Interviewer: What is the target?

Designer: A TPR repeat protein from Shewanella, or possibly one domain of it. The binder is an antibody Fv.

Interviewer: Here are the sequences, each chain numbered sequentially.

Target: MQLNGDEMENWQQLMNSGNQHFKEAAWLDAQYCYQQAVSLIENEWSHQLSDRELLFAWIAGMHNLAHLYESQHQSEMALHYLKHAHKQVQTLSADDSVCAEVRSSAFNSLSLTIPPLLDFAKRHPICDDCVSALEDTAASLGGQSSALH

Starting design: VH: DVQLQESGPSLVKPSQTLSLTCSVTGDSSGSGAWSWIRKFPGNRLEYMGYVGFRLIPEYNPSLKSRISITRDTSKNQYYLDLNSVTTEDTATYYCANRNTDYWGQGTLVTVSA VL: DIVLTQSPATLSVTPGNSVSLSCRASQSVFHNLHWYQQKSHESPRLLIKYVVYRESGIPSRFRGRGRGTRFRLSINSVETEDFGMYFCQQSQFFPYTFGGGTKLEIK

Where is the site?

Designer: On a mostly helical surface, including target L28 to S46 and Y69 to T91. All structures and binding changes here are computed, not measured.

Interviewer: Light-chain S56, in CDR-L2, has no consistent target contact. Would S56R hurt the binder's grip?

Designer: No, predicted binding holds about steady. Arginine finds no lasting partner either, so serine stays.

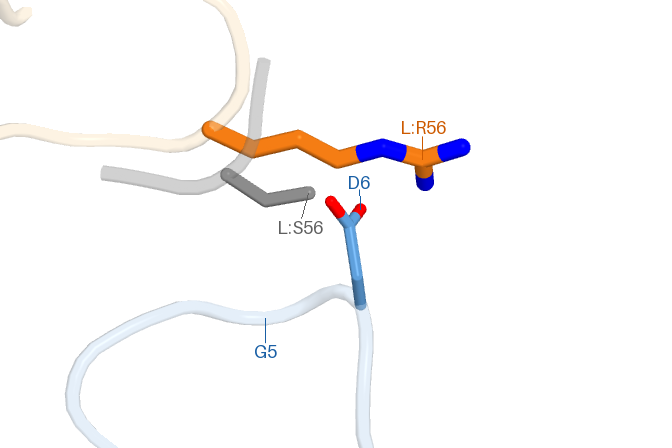
Light-chain S56R near target G5 and D6, with the old side chain gray, the new one orange and target residues blue. The close-ups each come from a single predicted structure, whose polar contacts are dashed; a bond that most other predictions lack is treated as absent in the text.

Interviewer: Heavy-chain S31, in CDR-H1, makes a backbone hydrogen bond with target N43. How does S31G affect the bound state?

Designer: Its predicted stability is essentially unaltered. Glycine loses that bond and only grazes target S46, suggesting the bond contributes little. Serine remains.

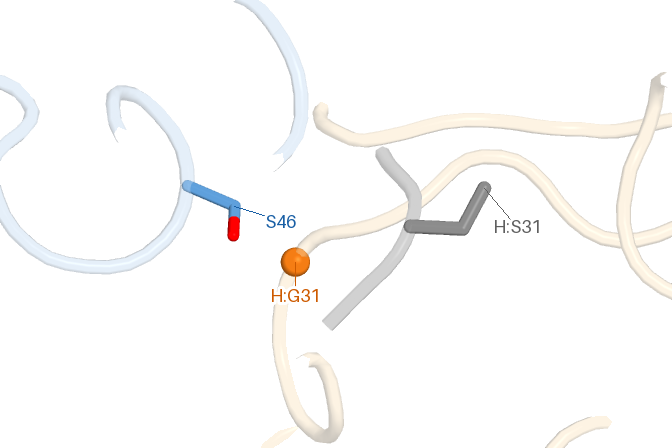
Heavy-chain S31G near target S46, with the old binder overlaid on the new pose.

Interviewer: Light-chain Y50, in CDR-L2, lies against target Q31, Y32 and Q35. Does Y50D improve complementarity?

Designer: No, predicted binding is far worse, with no reliable pose. A short, charged aspartate probably cannot replace the ring's broad contact with that helix. Tyrosine stays.

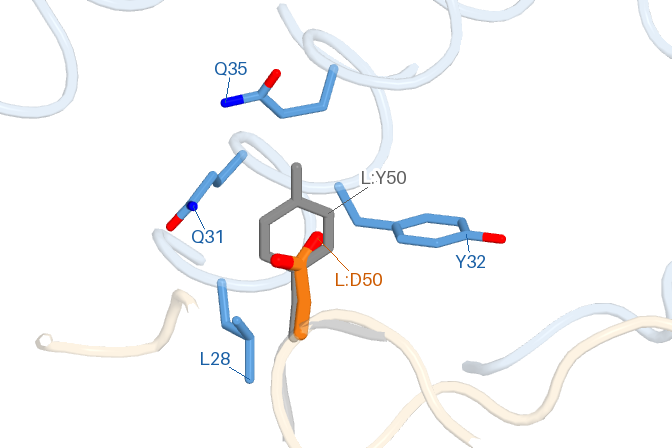
Light-chain Y50D overlaid on the earlier pose, near target Q31, Y32 and Q35.

Interviewer: Next comes heavy-chain S28G with light-chain Y53W/S56G. S28 skims target N43, and S56 has no steady partner. Y53, in CDR-L2, rests on target L28 and Y32 and hydrogen-bonds to D29. Would this mutant weaken the grip?

Designer: Yes, greatly, in the prediction, and it is dropped. No dependable pose emerges. Losing the tyrosine hydroxyl could matter, but these three mutations cannot be judged separately.

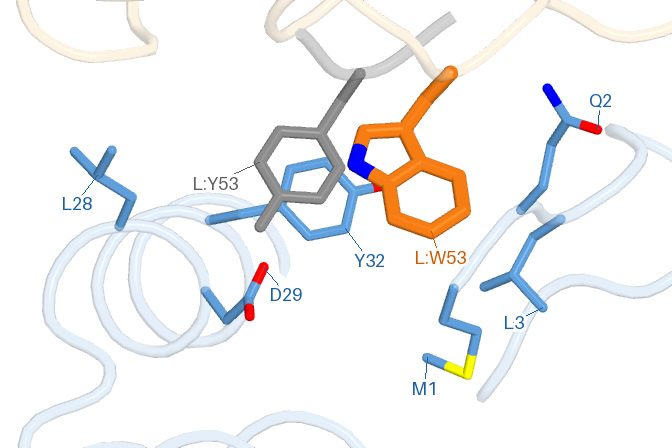
Light-chain Y53W near target L28, D29 and Y32.

Interviewer: Heavy-chain N99, in CDR-H3, just reaches target S39. What does N99R do to the bound state?

Designer: It is predicted to stabilise it, and this becomes the current lead. Arginine lies against target S39, hydrogen-bonds to Q35 and forms a salt bridge with E42. Its length and positive charge probably reach partners that asparagine cannot.

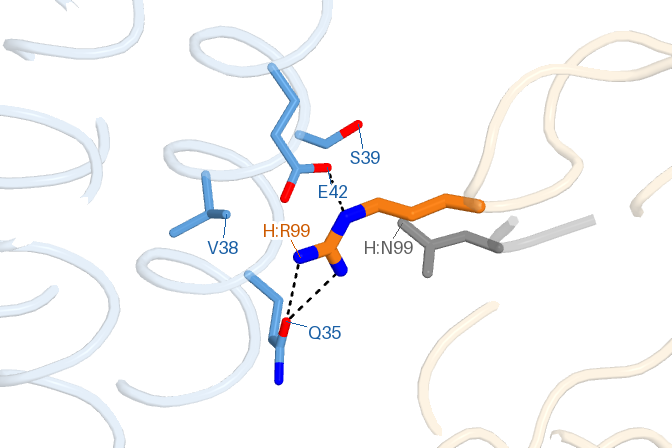
Heavy-chain N99R near target Q35, S39 and E42.

Interviewer: Heavy-chain E58, in CDR-H2, brushes target H84. Does E58Q improve the fit?

Designer: No, modelled binding falls sharply and the pose becomes uncertain, so glutamate stays. Such a faint contact doesn't explain the loss, though the negative charge may matter.

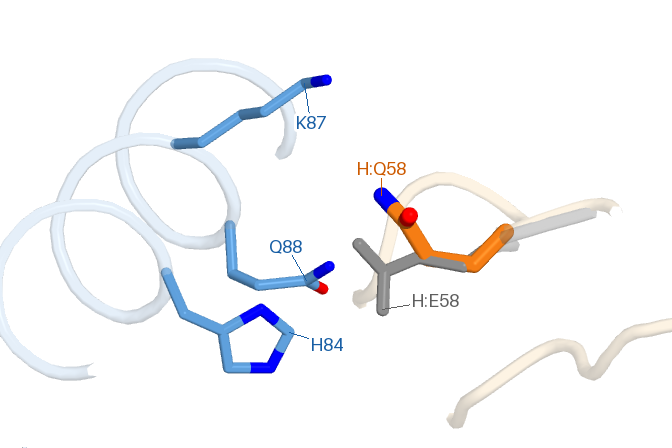
Heavy-chain E58Q overlaid on the earlier pose, near target H84, K87 and Q88.

Interviewer: Now heavy-chain Y50D/L55H/N97F. In CDR-H2, Y50 grazes target H84 and Q88, while L55 sits against target W58 and Q88. N97, in CDR-H3, skims target N43. Would these hurt binding?

Designer: Yes, the predicted loss is large, and the current lead stands. Without a trustworthy pose or separate mutants, no single mutation can be blamed.

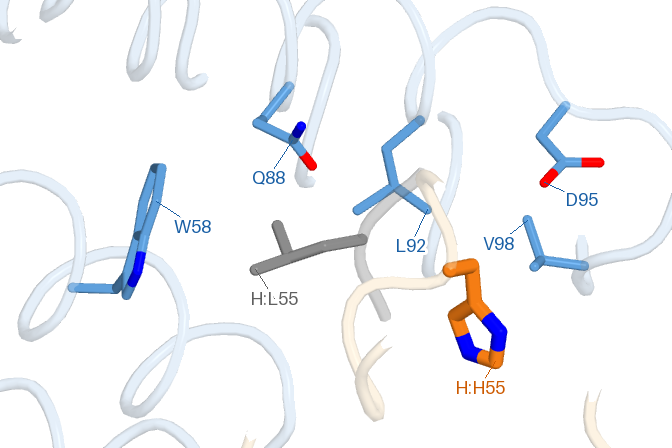
Heavy-chain L55H overlaid on the earlier pose, near target W58, Q88 and L92.

Interviewer: How would you characterise heavy-chain N97Y alone, at that same marginal contact with target N43?

Designer: The bound state is predicted to be strongly destabilised, so asparagine stays. There is no credible pose, and the old contact explains little. Both mutants with a ring here fare badly, so bulk may disturb the loop.

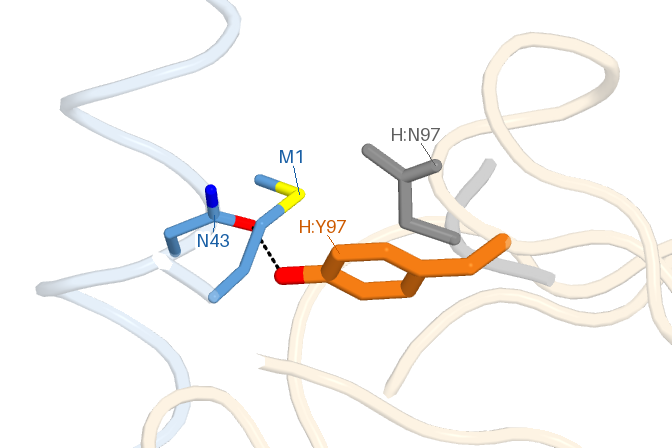
Heavy-chain N97Y near target M1 and N43.

Interviewer: Light-chain Y53 still meets target L28, D29 and Y32. Does Y53K improve complementarity?

Designer: No, computed binding is much worse, and it is discarded. The model cannot place it confidently. Lysine could in principle pair with target D29, but probably cannot reproduce tyrosine's combination of flat ring and hydroxyl.

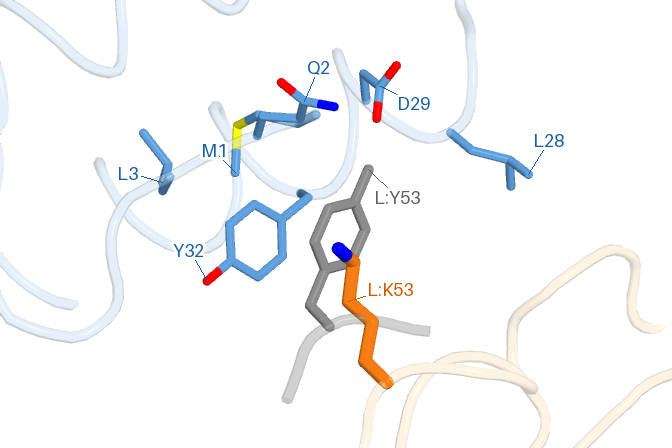
Light-chain Y53K near target L28, D29 and Y32.

Interviewer: Light-chain F30, in CDR-L1, leans on target Y69 and Q74. Would F30M loosen the grip?

Designer: No, it is predicted to improve it, giving a new current lead. Methionine keeps both contacts and adds target Q72, while light-chain Y50 picks up packing against target Q31. A flexible side chain may follow this surface better than a rigid ring.

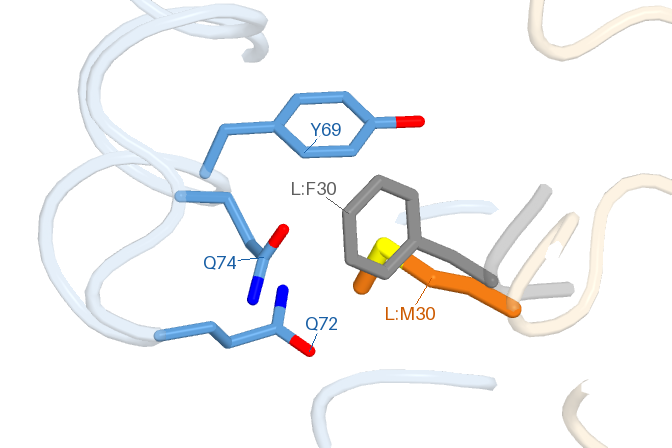
Light-chain F30M near target Y69, Q72 and Q74.

Interviewer: Heavy-chain F53, in CDR-H2, rests against target E42 in the current lead. What is the impact of F53Y?

Designer: The modelled bound state is about as stable, so phenylalanine remains. Tyrosine only brushes target D51, but heavy-chain R54 gains packing on target D51, and heavy-chain L55 on target E42 and W58. The loop seems to trade contacts evenly.

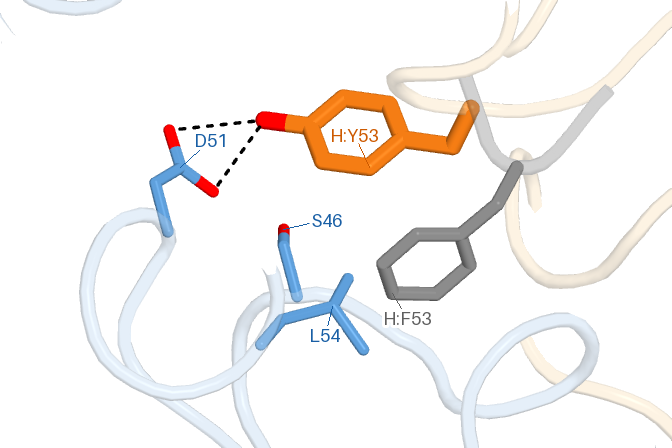
Heavy-chain F53Y near target S46, D51 and L54, with the old binder overlaid on the new pose.

Interviewer: Take heavy-chain R54Y with light-chain H31Y/Q92F. R54, in CDR-H2, grazes target L92 and D95. H31, in CDR-L1, contacts target L28, and Q92, in CDR-L3, contacts target M77. Does the fit improve?

Designer: Yes, predicted binding improves, and this becomes the current lead. Heavy-chain Y54 lies against target L92 and D95, hydrogen-bonding to D95. Light-chain Y31 keeps target L28, and light-chain F92 covers target Y69 as well as M77. The rings plausibly bury more hydrophobic surface, though their individual contributions are unknown.

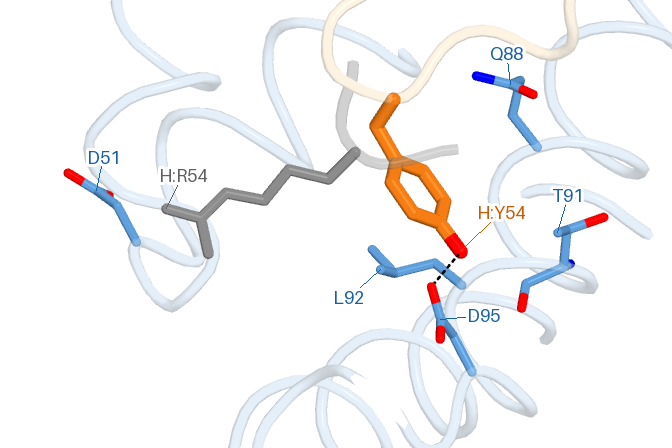
Heavy-chain R54Y near target L92 and D95.

Interviewer: Light-chain K49, in the framework, lies along target Y32 and hydrogen-bonds to Q36. Would K49R hurt?

Designer: No, binding is expected to stay about level. Arginine keeps the packing but loses the hydrogen bond, which may therefore be dispensable. Lysine is retained.

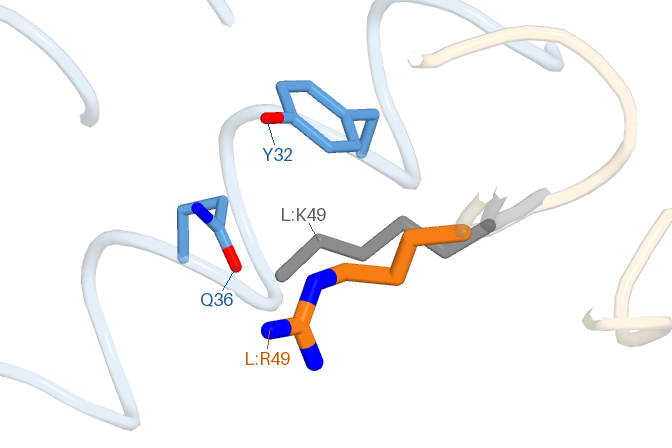
Light-chain K49R near target Y32 and Q36.

Interviewer: How does light-chain Y53D affect the bound state, given tyrosine's contacts with target L28, D29 and Y32?

Designer: It is severely destabilised in the prediction, with no convincing pose, so tyrosine stays. Aspartate removes the ring and could repel target D29. Together with the lysine and tryptophan mutants, this suggests a need for both tyrosine's shape and its hydroxyl.

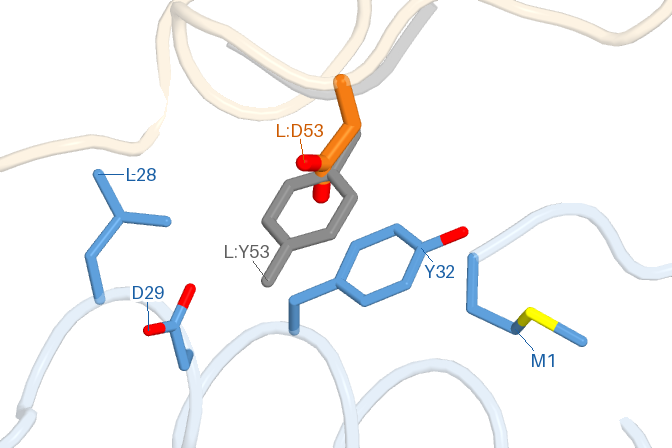
Light-chain Y53D overlaid on the earlier pose, near target L28, D29 and Y32.

Interviewer: Which design is best overall?

Designer: The one carrying heavy-chain R54Y/N99R and light-chain F30M/H31Y/Q92F. Its predicted binding is far better than the starting design's, though the interface is modelled with only moderate confidence.

Final design: VH: DVQLQESGPSLVKPSQTLSLTCSVTGDSSGSGAWSWIRKFPGNRLEYMGYVGFYLIPEYNPSLKSRISITRDTSKNQYYLDLNSVTTEDTATYYCANRRTDYWGQGTLVTVSA VL: DIVLTQSPATLSVTPGNSVSLSCRASQSVMYNLHWYQQKSHESPRLLIKYVVYRESGIPSRFRGRGRGTRFRLSINSVETEDFGMYFCQQSFFFPYTFGGGTKLEIK

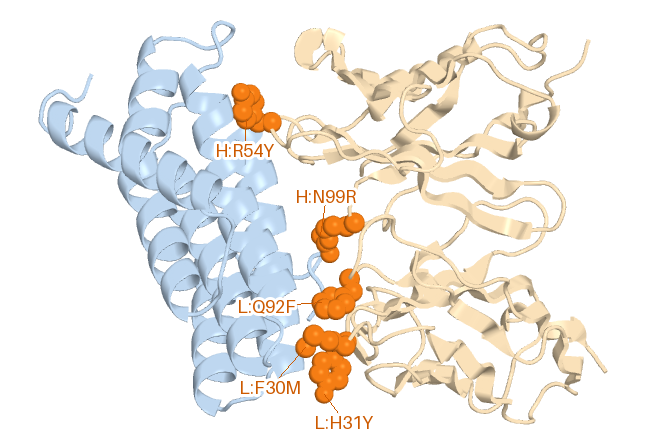
The whole final complex, with the target pale blue, the binder pale orange and side chains that differ from the start as orange spheres.

Interviewer: What does this target want from a binder?

Designer: The predictions favor tyrosines at light-chain 50 and 53, covering the target helix from L28 to Q35, and a flexible methionine at light-chain 30 beside target Y69, Q72 and Q74. They favor arginine at heavy-chain 99, although in the final model it retains only its packing on target S39, and heavy-chain R98 supplies the salt bridge to target E42. As a group, aromatics suit heavy-chain 54 and light-chain 31 and 92, facing target L92, L28 and M77 respectively.

The predictions argue against charged replacements for light-chain Y50 or Y53, a bulky ring at heavy-chain 97, and swapping heavy-chain E58 for glutamine.